Designing a minibinder against a helix-turn-helix domain protein

The site on this helix-turn-helix domain protein posed a familiar chemical problem: nonpolar side chains lay among charged ones, and a binder had to cover the former without stranding the latter away from water. All structures and outcomes below were computed, and none was confirmed by experiment.

Target sequence: MTVNEKLKKIVEEKGLKQSYLCEHTGMTADAISRILNSNRKVTAEEFLGICQVLDVDPRQFFKQSA

Starting binder sequence: SSEEEFSKAFHGLKDSLEEYIKRLLRKYRRKMRKEGASKKDIRKFRKLKRALRYAKLDARAYKKGEIDKAMDYFFKALDLVMEVLDD

The 87-residue binder met the target with its first and third helices. Each mutant was made from, and compared with, the best design so far, called the template.

1. When glutamate 5 to arginine, glycine 12 to glutamine and leucine 13 to tyrosine were introduced, predicted binding was greatly weakened. Binder Glu5 had hydrogen-bonded to the backbone of target Met1, Gly12 had grazed target Lys41, and Leu13 had nestled against target Val3, Val42, Ala44, Phe47 and Phe62. The mutant could not be placed reliably. A bulky, hydroxyl-bearing ring may have suited that nonpolar patch poorly, but the mutations were not separated.

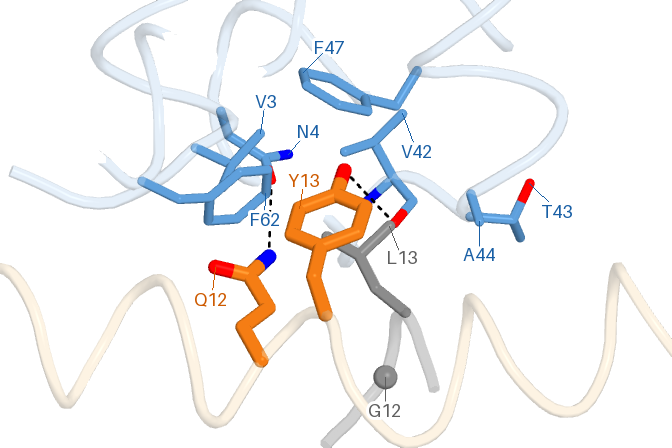
Leucine 13 to tyrosine and glycine 12 to glutamine near target Val3, Ala44, Phe47 and Phe62, with old side chains gray, new ones orange and target residues blue. Dashes in these pictures mark polar contacts in a single prediction; the description keeps to bonds found in a majority of the models.

2. The mutant carrying phenylalanine 6 to valine and histidine 11 to isoleucine outperformed the template in predicted binding and replaced it. Binder Val6 still met target Phe62, while Ile11 lost the histidine's faint contact with target Lys41. The smaller valine perhaps fitted more easily, although either mutation could have been responsible.

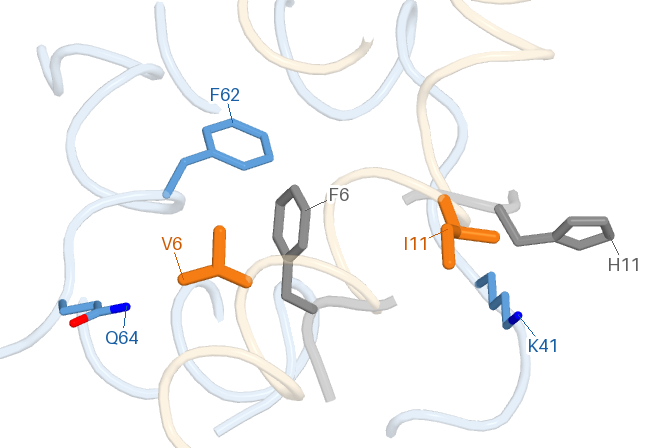
Phenylalanine 6 to valine and histidine 11 to isoleucine, with target Lys41, Phe62 and Gln64.

3. Together, glutamate 5 to leucine, tyrosine 20 to arginine and leucine 85 to phenylalanine were a heavy loss for predicted binding. The binder adopted a different pose, without its hydrogen bond to target Met1. Position 20 left target Glu45 and Leu48 to bond with the Phe62 backbone, and position 85 moved from target Leu48 to Phe62 and Gln64. These new contacts evidently did not compensate.

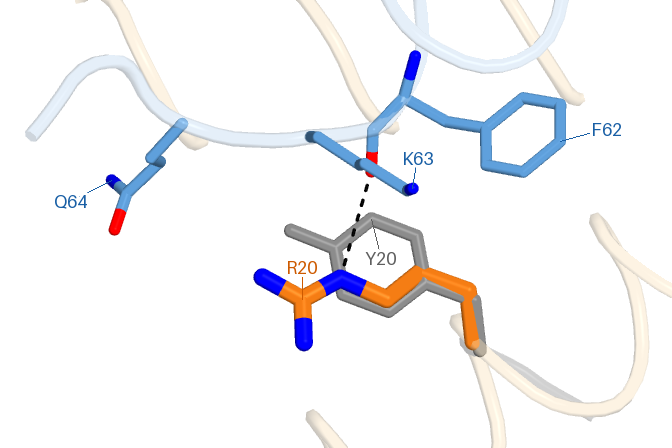
Tyrosine 20 to arginine near target Phe62, Lys63 and Gln64, with the old binder laid onto the new pose.

4. With leucine 13 to threonine, the binder was expected to bind far less tightly. The leucine had touched target Val42, Thr43, Ala44, Phe47 and Phe62, and without it no dependable pose emerged. Threonine, shorter and partly polar, probably could not fill that space.

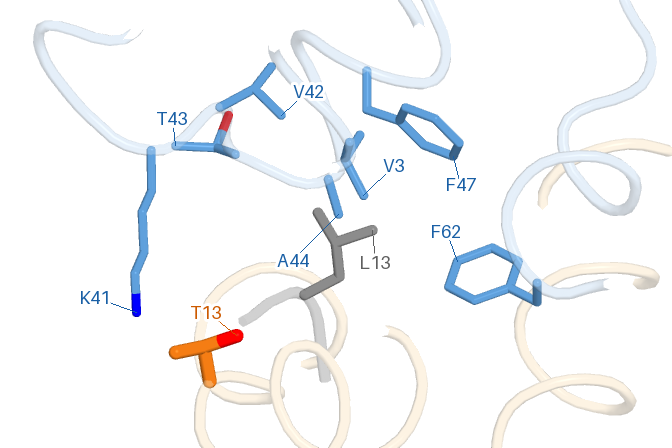
Leucine 13 to threonine, laid onto the earlier pose, with target Val42, Ala44, Phe47 and Phe62.

5. Combining arginine 23 to glutamine, leucine 57 to lysine and phenylalanine 75 to aspartate appeared highly unfavorable to modelled binding. Binder Arg23 had formed a salt bridge with target Glu45, which neutral glutamine could not reproduce. Phe75 had rested on target Arg59 and Phe62, while Leu57 lay off the interface in helix 2. The mutant's pose was uncertain, and so was the cause.

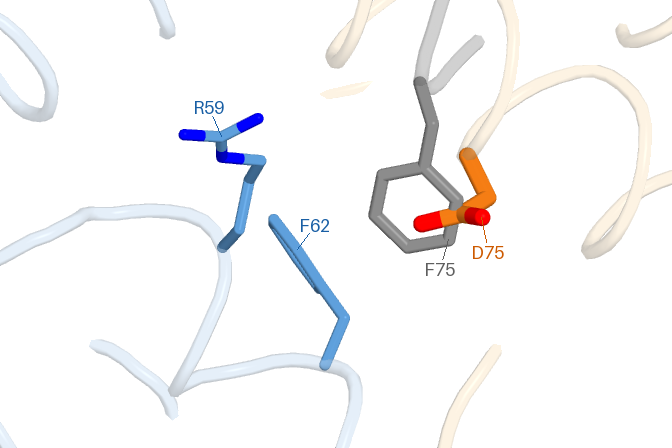
Phenylalanine 75 to aspartate, with target Arg59 and Phe62.

6. The mutations glutamate 5 to phenylalanine, leucine 17 to serine and phenylalanine 74 to tryptophan badly hurt predicted binding. The original residues had engaged target Met1, Ala44 and Phe62, respectively. Removing a hydrogen-bonding group, shrinking a nonpolar side chain or enlarging a ring could each explain the lack of a credible pose.

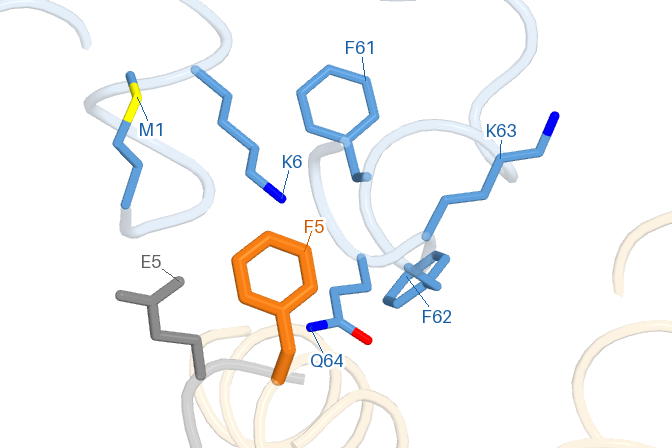
Glutamate 5 to phenylalanine, with target Met1, Lys6 and Phe62.

7. When leucine 13 to phenylalanine was introduced, computed binding fell sharply. The ring still reached target Thr43, Ala44, Phe47 and Phe62, but lost Val42. Nonpolar character alone was apparently insufficient, suggesting that this position also demanded a particular size and shape.

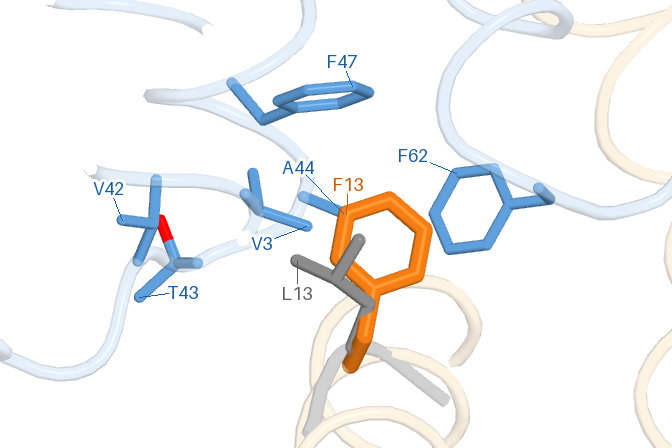
Leucine 13 to phenylalanine amid target Val42, Thr43, Ala44, Phe47 and Phe62.

8. The mutant carrying valine 6 to phenylalanine, lysine 49 to leucine and aspartate 58 to serine fell far short of the template in predicted binding. Binder Phe6 retained contact with target Phe62, but Ala9 lost it, and Glu5 released target Met1. The ring may have displaced helix 1, though the two helix 2 mutations, both off the interface, could also have contributed.

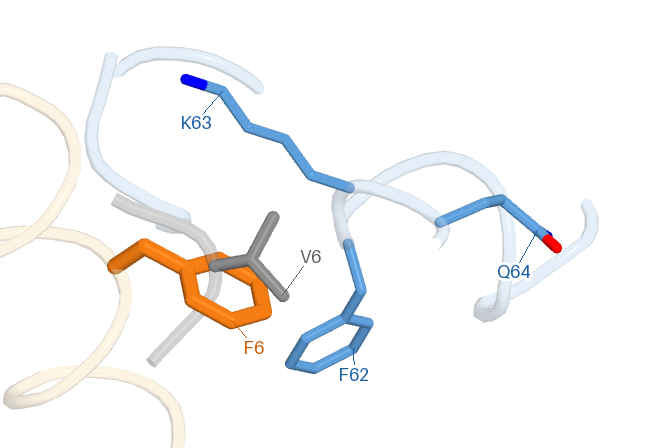
Valine 6 to phenylalanine, with target Phe62, Lys63 and Gln64.

9. Lysine 47 to leucine, aspartate 72 to lysine and methionine 82 to leucine were jointly a gain for predicted binding, and all entered the template. Binder Leu82 kept the methionine's contact with target Pro58 and added Arg59, while Glu5 came to lie against target Lys6. Branched leucine may have packed more snugly, but indirect effects from positions 47 and 72, neither in steady contact, remained possible.

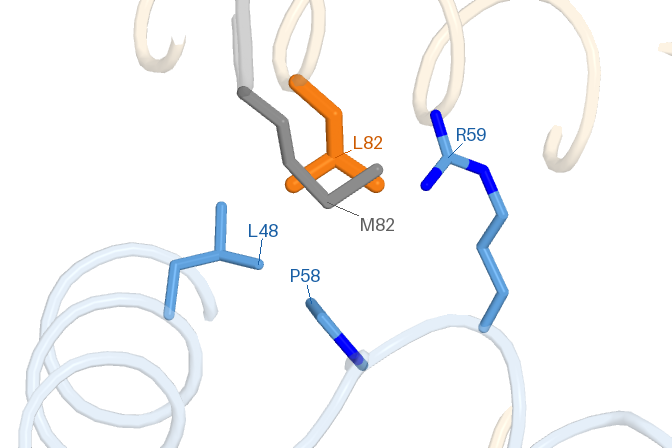
Methionine 82 to leucine, with target Leu48, Pro58 and Arg59.

10. With lysine 14 to arginine, the binder was expected to bind more tightly, and the mutation was retained. Neither positively charged side chain held a steady contact with the target, so the contacts did not explain the gain.

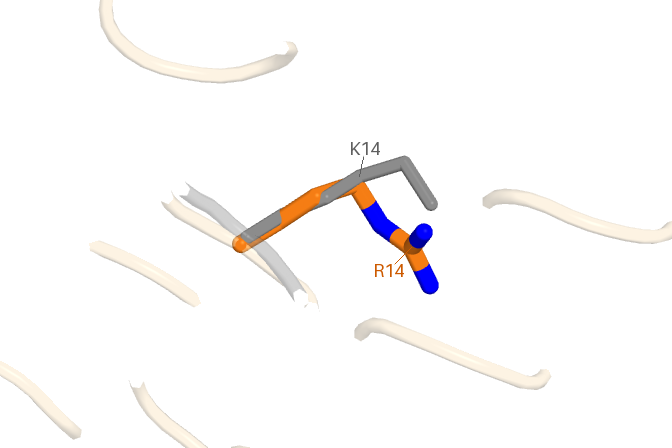
Lysine 14 to arginine, with no target residue close enough to be drawn.

11. Aspartate 58 to leucine seemed strongly unfavorable to predicted binding. This helix 2 position made no lasting target contact in either form, yet binder Glu5 lost its salt bridge with target Lys6, while Leu13 gained target Thr43. The aspartate perhaps supported the binder's own geometry, which would also fit mutant 8.

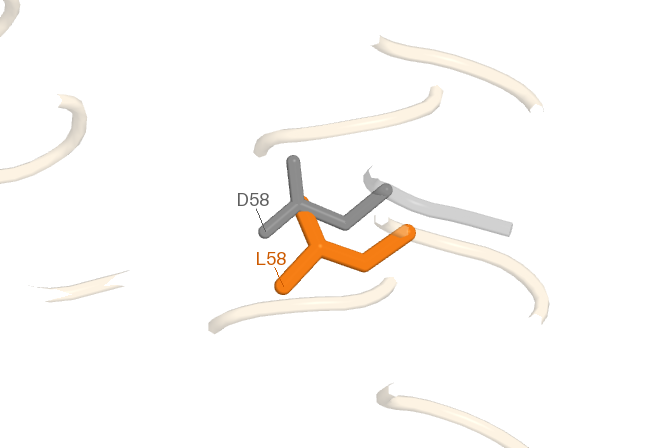
Aspartate 58 to leucine, with no target residue within drawing range.

12. The aspartate 15 to glutamate mutation was about neutral for modelled binding and was not kept. It preserved the charge and added one methylene group at a position with no persistent target contact.

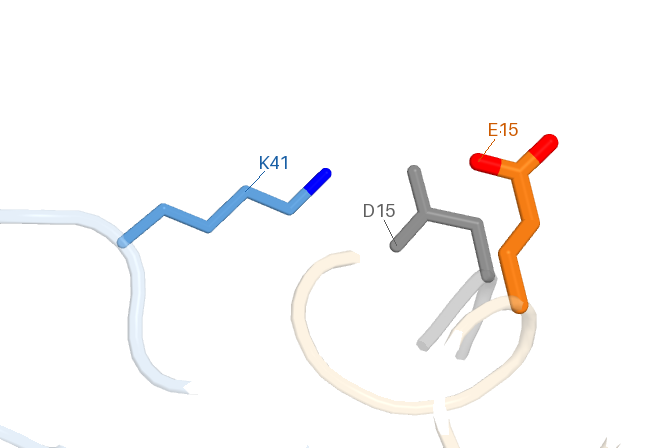
Aspartate 15 to glutamate, with target Lys41.

13. When valine 6 to phenylalanine and phenylalanine 75 to isoleucine were introduced, predicted binding was much weakened. Binder Val6 had contacted target Phe62, Lys63 and Gln64, whereas the ring met only Phe62. Ile75 added target Arg59 to its Phe62 contact, but Glu5 lost its packing against target Met1 and its salt bridge with Lys6. This echoed mutant 8, again without isolating position 6.

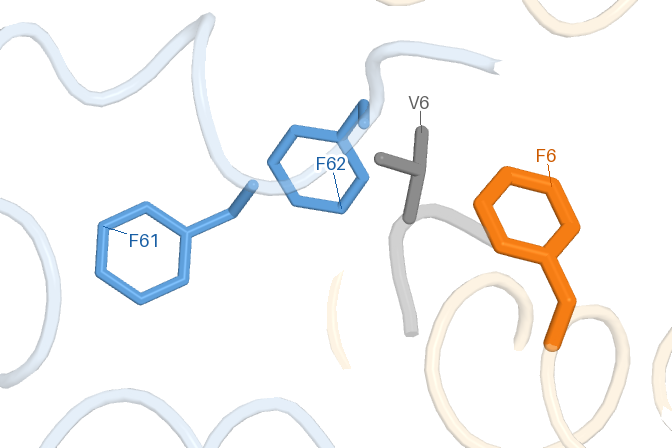
Valine 6 to phenylalanine near target Phe61 and Phe62, with the old binder laid onto the new pose.

14. The mutant carrying serine 1 to glutamate, serine 2 to histidine and arginine 23 to tyrosine greatly underperformed the template in computed binding. Binder Ser1's hydrogen bonds to target Lys6 and Ser65 disappeared, and Tyr23 only brushed target Glu45, where arginine had paired with its charge. His2 settled against target Ser65, apparently too little to offset these polar losses.

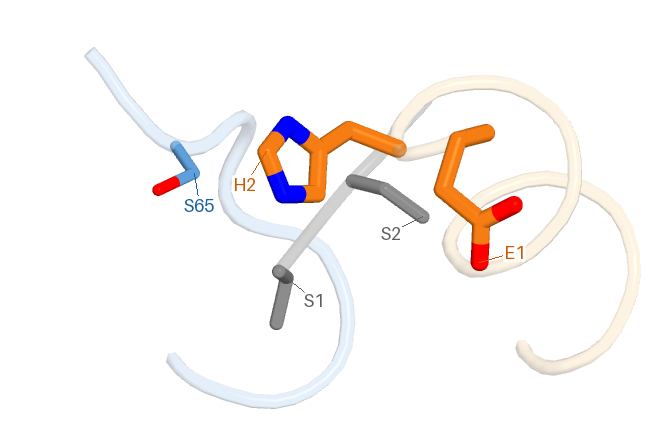
Serine 1 to glutamate and serine 2 to histidine near target Ser65, with the old binder laid onto the new pose.

15. Leucine 13 to proline was a severe loss for predicted binding. Proline kept target Val42, Ala44 and Phe47 and added Thr43, but missed Val3 and Phe62. Binder Phe10 moved onto target Val3, Phe47 and Phe61, and Glu5 lost its hold on target Met1. Proline probably underfilled the site and, lacking an amide hydrogen, may also have distorted helix 1.

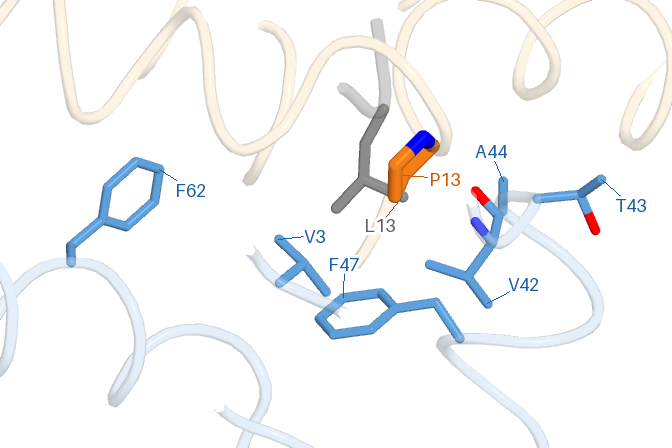
Leucine 13 to proline amid target Val3, Val42, Ala44, Phe47 and Phe62.

16. With phenylalanine 75 to aspartate, the binder was expected to bind more tightly, and this mutant became the template. The aspartate scarcely reached target Phe62, on which the ring had rested, and binder Leu13 gained target Thr43. That contact had also appeared in mutant 11, so it hardly explained the improvement. The result cast suspicion on the other mutations in mutant 5, although its template had differed.

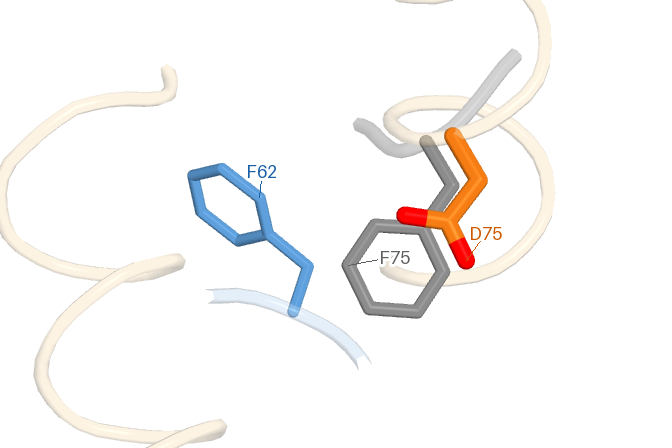
Phenylalanine 75 to aspartate, with target Phe62.

17. Leucine 13 to isoleucine, tyrosine 20 to glutamate and arginine 23 to lysine together appeared very unfavorable to predicted binding, and no trustworthy pose was found. Isoleucine altered the branching at a sensitive position. Glutamate replaced a ring lying on target Glu45 and Leu48 with a potentially repulsive charge, and lysine shortened the partner of Glu45. Their separate effects were unresolved.

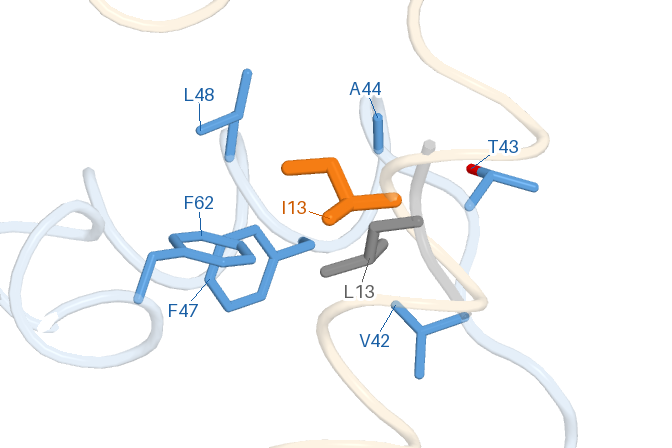
Leucine 13 to isoleucine, laid onto the earlier pose, with target Ala44, Phe47 and Phe62.

Mutant 16 was the best design overall, far ahead of the start in predicted binding and with a confidently modelled interface. It retained Val6, Ile11, Arg14, Leu47, Lys72, Asp75 and Leu82.

Final binder sequence: SSEEEVSKAFIGLRDSLEEYIKRLLRKYRRKMRKEGASKKDIRKFRLLKRALRYAKLDARAYKKGEIDKAMKYFDKALDLVLEVLDD

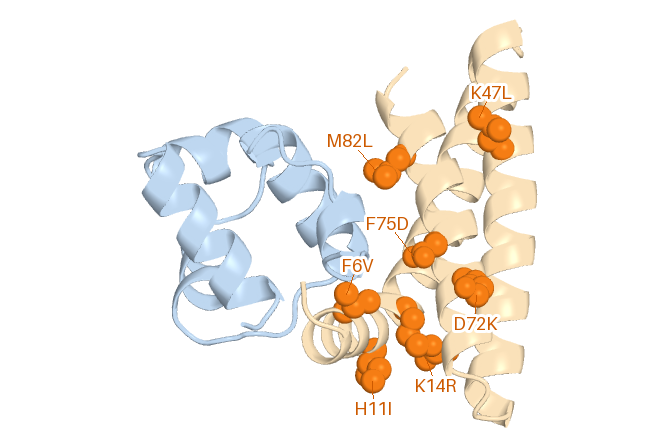
The final complex, with the target pale blue, the binder pale orange and side chains differing from the start as orange spheres.

The predictions favored a closely fitted nonpolar center. Binder position 13 needed leucine against target Ala44, Phe47 and Phe62, with threonine, phenylalanine and proline each faring far worse. Target Phe62 was also covered by binder Ala9, Phe74, Leu78 and a compact Val6, while binder Leu17 met target Ala44, Tyr20 and Leu85 met target Leu48, and Leu82 met target Pro58 and Arg59.

Around this center, the preferred design supplied polar partners: binder Ser1 and Glu5 for target Lys6, Ser16 for the target Ala44 backbone, Arg23 for target Glu45, and Asp79 for target Arg59. None of these was tested alone. The predictions favored aspartate over phenylalanine at binder position 75 and arginine over lysine at 14. They argued against replacing binder Asp58 with leucine and, less conclusively, against a ring at position 6 or the removal of Glu5 or Arg23.